Q: The target is a solute-binding protein family 3/N-terminal domain-containing protein from Pseudoalteromonas rubra, possibly just one domain: MPTFLYLFTISLRFVSRPVHANIRHVNDIVPLRFEFVRGVSYTKEIRERANTLEKDVYTSVTLEHALKKIIANRSDITMASTHTLLSELKALGYPNTLTIGKWIVKEKAYYITGSKRSKTLTDPTVFFKNMQDSLVKARDSGLLDKLSTKYGLNLDDLSH

The starting minibinder is: MFKDRRYEADIFYMPSMGLWIALLFEVDDPGPDSMILAVADTEEDLREYLREEFGVEKIYDLN

The two are predicted to dock like this:
Amino acid sequence: MPTFLYLFTISLRFVSRPVHANIRHVNDIVPLRFEFVRGVSYTKEIRERANTLEKDVYTSVTLEHALKKIIANRSDITMASTHTLLSELKALGYPNTLTIGKWIVKEKAYYITGSKRSKTLTDPTVFFKNMQDSLVKARDSGLLDKLSTKYGLNLDDLSH
Amino acid sequence: MFKDRRYEADIFYMPSMGLWIALLFEVDDPGPDSMILAVADTEEDLREYLREEFGVEKIYDLN
């Protein structure tokens, strides 16, 4: 049986114009225009309730593009990790047209494992720090972008 | 319990750590509550570990 070492937990939240900021159930997105970000793996609950018949209309290449559409009232709501949303809102100058929802839609726990033959897992705090440092150095290779897109997370933002 | 779930994995090499890393994903639930990273010193050890402990047969090399 493998040994698992806890690394971190991320929280996923909605982001919208303020009128939608008090959503407290996944079913509340059904009447809204949900903006998909290309390549993100959304939860089953989101995929079942978001309007997939209009997905080509409501898909953005990046989270930044999705947020700009919401500001312009061309879409209503999207979802990302709390840390990523805070970073994007900071980059946009904290516009008063965007609000991160108070409800945590989902938490995702990340665990690391490996064979007992690997000594690298003896201190998970040291491993995590080394992994973060390595991912920052690898940013120009495009690997970090592929992982962030597919899994909906930014590994270099998860150091907390 | 892990063999009851259908896992696939993305694998890549991190030269600065000297490690092969796998990020496991569940085929039938792409947004699971828990995410698993697996590590090994060599590609061969990683592939064997994924197969033995998680039943992974489909592996995508991201290098």

Where do they meet?

A: Every structure and effect described here comes from computational prediction, not measurement. The binder's third strand pairs with the target strand running from Ala109 to Thr113. Its sheet also covers target helices bearing Phe127, Met131, Leu147 and Tyr151, while its helix lies near target Pro2 and Gly114.

Q: With that design as the baseline, what do Pro32Val and Leu37Arg do?

A: Loop residue Pro32 grazes target Lys108. Leu37, on the third strand, rests against target Tyr110, Ile112 and Met131. The mutant is predicted to bind far more weakly. No reliable bound arrangement emerges; a charge in that hydrophobic patch is a plausible cause, though losing proline may contribute.

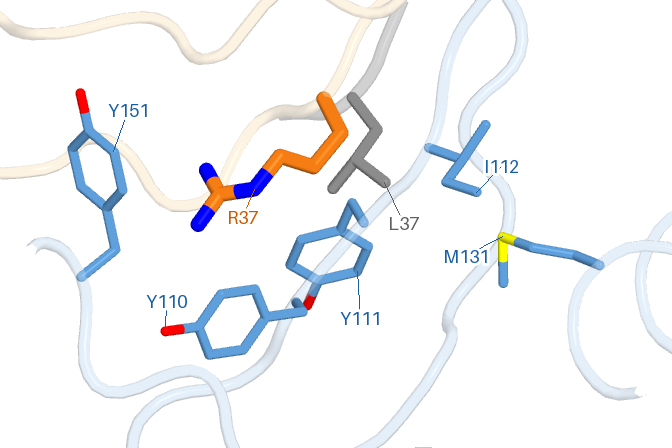
Binder Leu37Arg, with the old side chain gray, the new one orange, and target residues including Tyr110, Ile112 and Met131 blue. Throughout, dashed lines are the polar contacts of just the one model drawn; the discussion ignores those that don't recur across predictions.

Q: What about Asp41Tyr with Tyr49Ser?

A: Asp41, in a loop, brushes target Ser118 and Thr120. The helix's Tyr49 lies along target residues 113 to 115, hydrogen bonding to Thr113 and the Gly114 backbone. The pair is expected to hurt. The binder's placement becomes uncertain, but serine is probably too short to replace the ring.

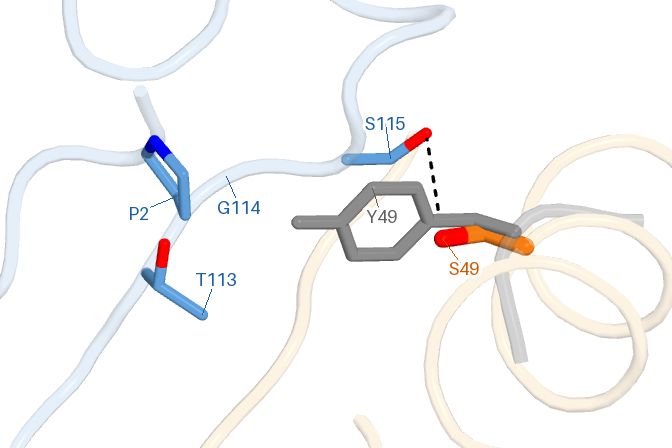
Binder Tyr49Ser beside target Thr113, Gly114 and Ser115.

Q: And Glu53Asp alone?

A: Glu53, also in the helix, leans on target Pro2. The predicted effect is positive, and this becomes the baseline. The shorter aspartate hardly reaches that proline, so the contacts do not explain the gain.

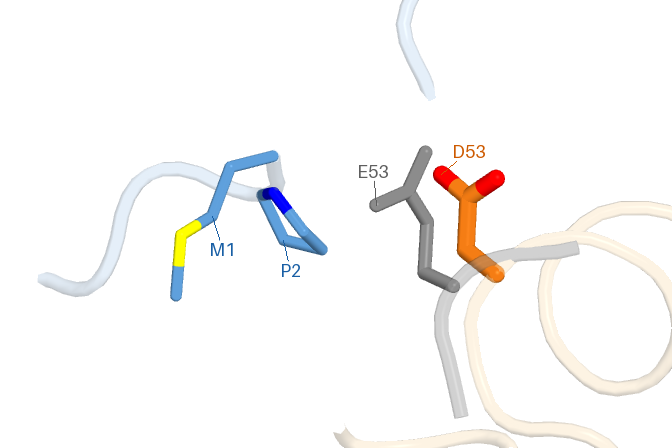
Binder Glu53Asp near target Met1 and Pro2.

Q: How do Gly31Glu and Leu37Phe fare?

A: The loop backbone at Gly31 hydrogen bonds to target Lys106, and Leu37 here touches target Leu7, Ile112 and Met131. This mutant is predicted to bind more tightly, so both substitutions join the baseline. Glu31 adds a hydrogen bond to the target's Lys44 backbone. Phe37 keeps the strand pairing and meets target Tyr110, Phe127, Phe128 and Met131. A ring plausibly suits this aromatic pocket, but either change could be responsible.

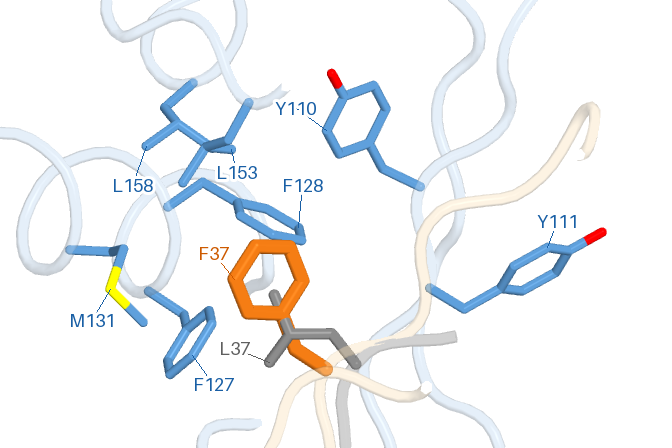
Binder Leu37Phe among target Tyr110, Phe127, Phe128 and Met131.

Q: What happens with Met1Glu and Asp45Pro?

A: Binder Met1 has no lasting contact, while Asp45 forms a salt bridge with target Arg117. The predicted effect is strongly negative. Neither new residue engages the target steadily. The bridge is gone, and proline may also distort the binder's helix.

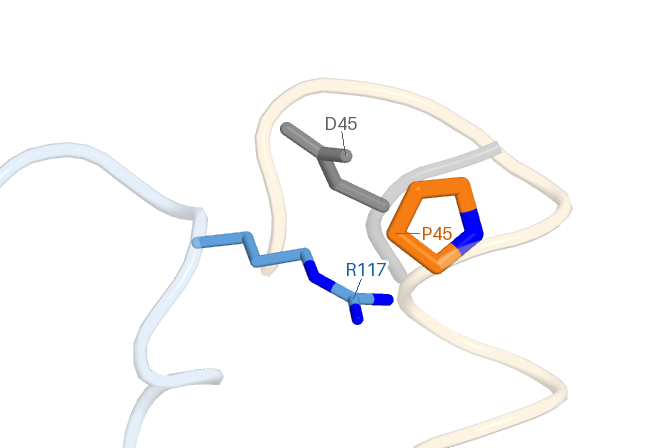
Binder Asp45Pro with target Arg117.

Q: What does Phe37Arg do by itself?

A: Phe37 occupies the target's aromatic pocket beside Met131. Its replacement is expected to hurt badly. Arginine retains the backbone hydrogen bonds but lies against only target Tyr110, and binder Ile21 and Met35 lose contacts too. This single substitution suggests that the pocket needs nonpolar bulk and tolerates charge poorly.

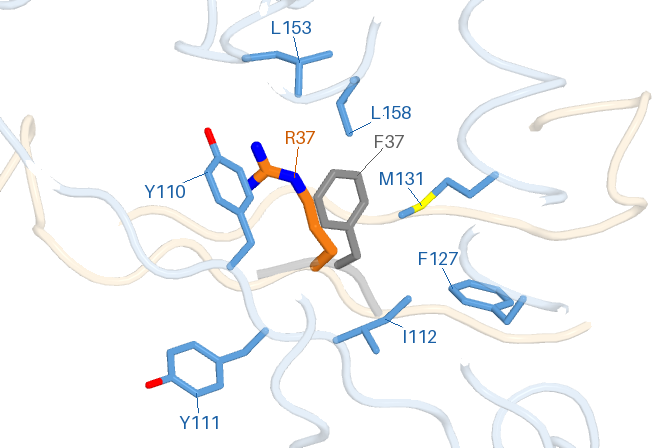
Binder Phe37Arg among target Tyr110, Ile112, Phe127 and Met131.

Q: And next door, Ile36Asn?

A: Ile36 sits against target Tyr111. Much weaker binding is predicted. Asparagine touches target Phe4 instead. Isoleucine is hydrophobic and favors strand geometry, so a polar replacement may loosen the paired strands.

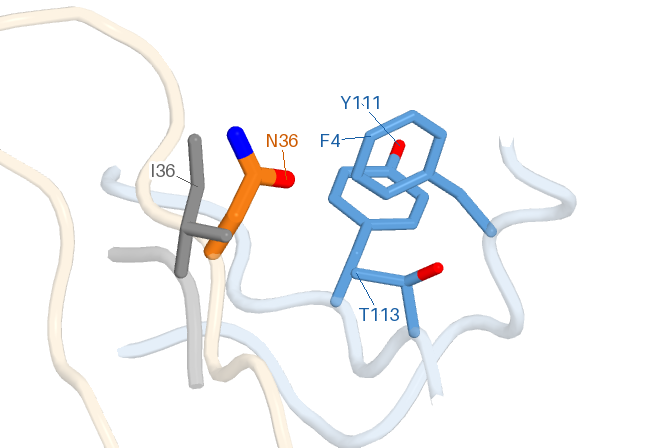
Binder Ile36Asn near target Phe4, Tyr111 and Thr113.

Q: How about Met1Lys with Asp10Ser?

A: Binder Met1 has no steady partner. Asp10, on the first strand, forms a salt bridge with target Lys150 and a hydrogen bond with Tyr151. The predicted effect is negative. Lys1 stays unengaged, and Ser10 keeps the hydrogen bond, leaving the lost charge pairing as the likelier cause.

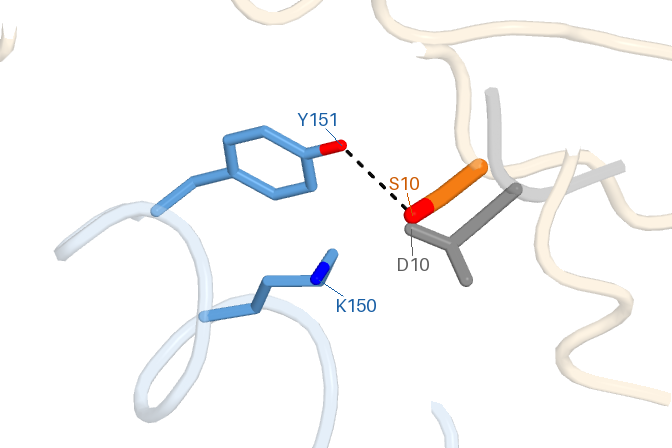
Binder Asp10Ser beside target Lys150 and Tyr151.

Q: What comes of Tyr49Trp?

A: Tyr49 covers target residues 113 to 115 and hydrogen bonds to Thr113 and Gly114. The mutant is predicted to bind more weakly. Tryptophan covers the same stretch but makes neither bond, suggesting that tyrosine's hydroxyl, held out by its ring, matters here.

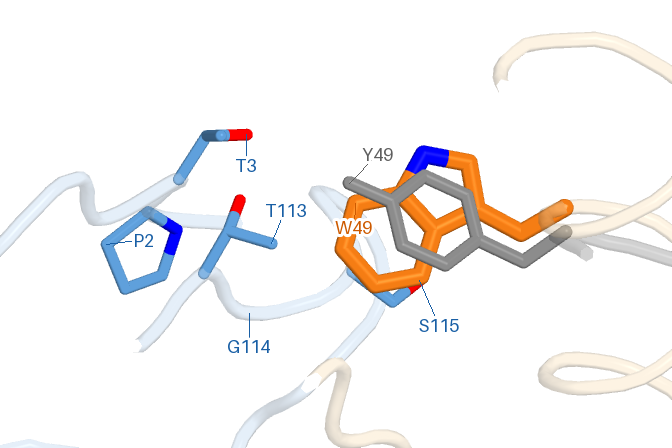
Binder Tyr49Trp beside target Thr113, Gly114 and Ser115.

Q: And Val39Thr with Glu48Gly?

A: Val39, on the third strand, touches target Phe127, while the helix's Glu48 pairs with target Arg117. These substitutions are expected to hurt. Thr39 keeps its contact and adds a backbone bond to target Ser115, but Gly48 loses the salt bridge. That loss, a floppier helix or a hydroxyl in nonpolar surroundings could each contribute.

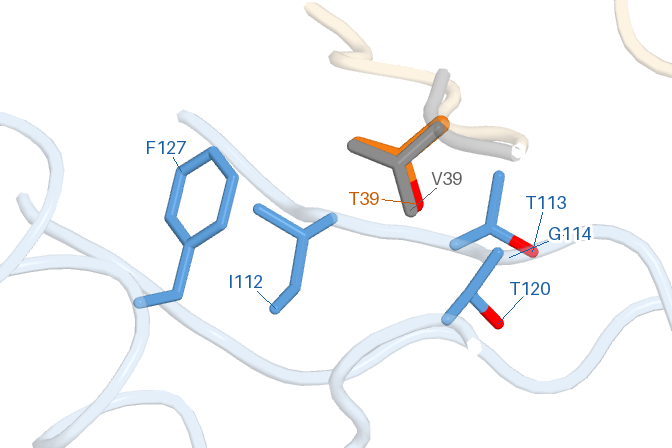
Binder Val39Thr near target Ile112, Thr113 and Phe127.

Q: What does Leu23Ile do?

A: Leu23, on the second strand, contacts target Leu147 and Tyr151, and its backbone hydrogen bonds to that tyrosine. Weaker binding is predicted. Isoleucine touches both residues but loses the bond, perhaps because branching nearer the backbone shifts the fit.

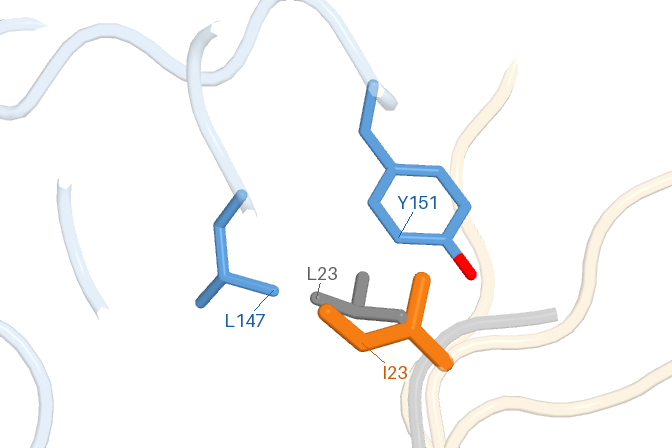
Binder Leu23Ile with target Leu147 and Tyr151.

Q: What about Phe12Ile plus Leu23Asp?

A: Phe12, on the first strand, rests on target Leu143 and Leu147, and Leu23 on target Leu147 and Tyr151. The predicted effect is large and negative. Neither replacement holds a steady contact, and binder Asp10 loses its bond to target Tyr151. Less bulk and a new charge probably suit this hydrophobic helix face poorly.

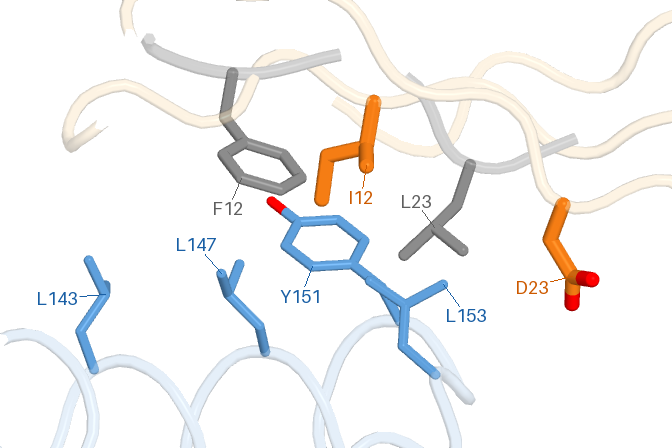
Binder Leu23Asp and Phe12Ile near target Leu143, Leu147 and Tyr151.

Q: How do Asp10Phe and Met35Tyr fare?

A: Asp10 engages target Lys150 and Tyr151. Met35, on the third strand, lies among target Lys108, Tyr110, Tyr151 and Leu153. This mutant is predicted to bind far more weakly. Phe10 touches target Leu147 and Tyr151 but forfeits the salt bridge, while Tyr35 loses target Tyr151 and Leu153. A rigid ring may not fit where methionine bends, though the two effects cannot be separated.

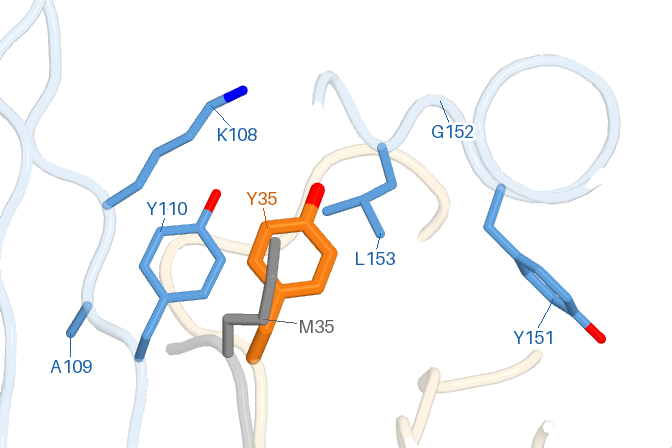
Binder Met35Tyr among target Lys108, Tyr110, Tyr151 and Leu153.

Q: And Leu23Ser with Val39Leu?

A: Leu23 meets target Leu147 and Tyr151, and Val39 meets target Phe127. The combination is expected to hurt greatly. Leu39 additionally reaches target Ile112 and Leu121. Ser23 hydrogen bonds to target Tyr151, but both it and binder Phe12 lose target Leu147, which may outweigh the added packing.

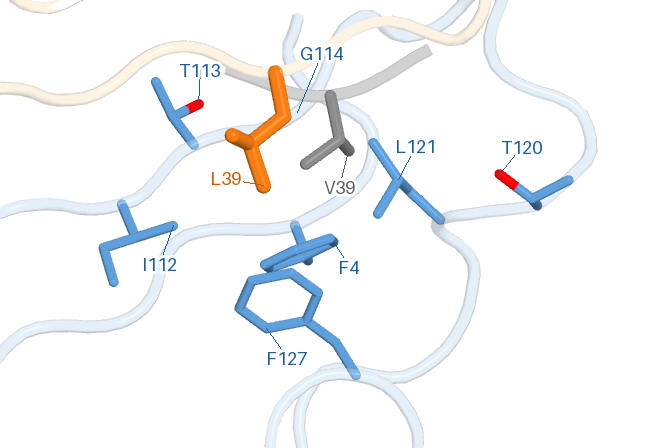
Binder Val39Leu near target Ile112, Leu121 and Phe127.

Q: What happens with Leu24Ala?

A: Leu24, on the second strand, only skims target Tyr151. Far weaker binding is predicted. Alanine skims it too, so the contacts offer little explanation. Leucine may instead support the binder's own fold.

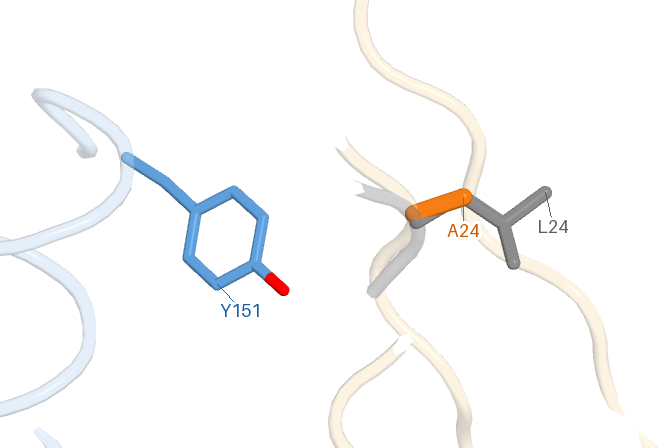
Binder Leu24Ala with target Tyr151.

Q: What about Phe25Ala and Glu31Arg?

A: Phe25, on the second strand, covers target Lys150 and Tyr151, while Glu31 contacts target Lys44 and Lys106. The predicted effect is negative. Ala25 retains only the tyrosine. Arg31 switches to target Ser41 and residues 149 to 151, and comes close to target Arg47. Charge repulsion or the missing ring could account for the result.

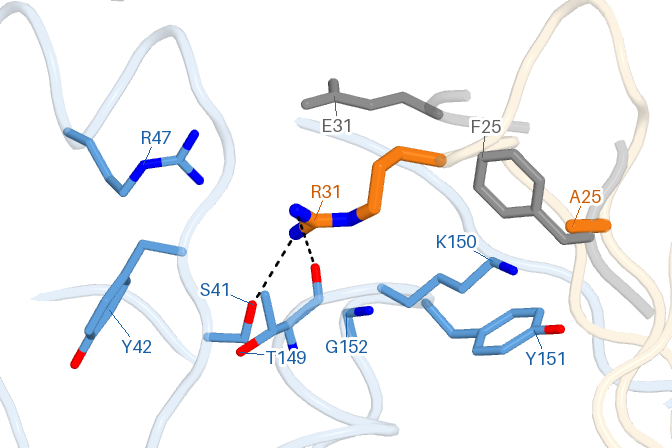
Binder Glu31Arg and Phe25Ala near target Ser41, Arg47, Lys150 and Tyr151.

Q: And Phe2Tyr with Leu19Thr?

A: In the baseline, loop residue Phe2 has no stable contact, and the second strand's Leu19 touches target Phe127. The pair is expected to help, and both are kept. Tyr2 settles against target Pro2 and Phe4, while Thr19 hydrogen bonds to target Thr120. Binder Ile36 and Phe54 also gain contacts with the target's N-terminal segment. Either that packing or the new polar bond may explain the gain.

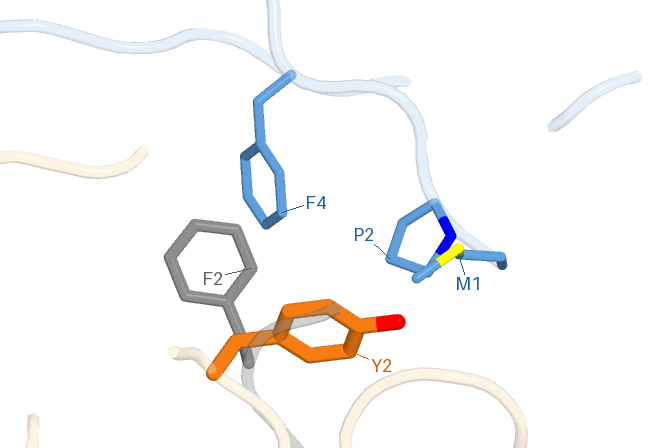
Binder Phe2Tyr beside target Met1, Pro2 and Phe4.

Q: Which design is best overall?

A: The one carrying Phe2Tyr, Leu19Thr, Gly31Glu, Leu37Phe and Glu53Asp. It has a confidently modelled interface and is predicted to bind far more tightly than the start: MYKDRRYEADIFYMPSMGTWIALLFEVDDPEPDSMIFAVADTEEDLREYLREDFGVEKIYDLN

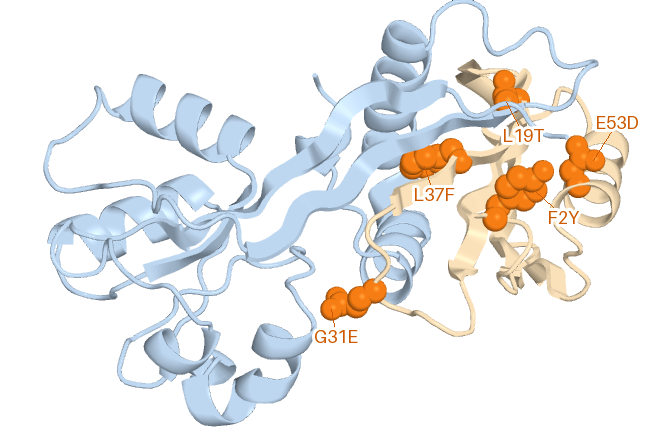
The whole final complex, with the target pale blue, the binder pale orange, and side chains that differ from the start as orange spheres.

Q: So what does this target want from a binder?

A: The predictions favor a binder strand paired with target residues 109 to 113 and carrying nonpolar side chains: flexible Met35, branched Ile36, aromatic Phe37 and compact Val39. Alongside it, they favor hydrophobic Phe12, Leu23 and Phe25 against the target helix around Leu147 and Tyr151, with Leu24 retained, possibly for the fold.

Around that core, they favor matched polar groups: acidic Asp10 facing target Lys150, acidic helix residues near target Arg117, and Tyr49 bonding to target Thr113 and Gly114. Asp53 is preferred to glutamate for unclear reasons, while Tyr2 with Thr19, and Glu31 with Phe37, improve the prediction as pairs.

They disfavor arginine at binder position 37, asparagine at 36, alanine at 24, and even the conservative Leu23Ile and Tyr49Trp. Mutants that remove salt bridges, make position 23 polar or put proline or glycine in the helix are also predicted to bind more weakly, although each carries a second substitution.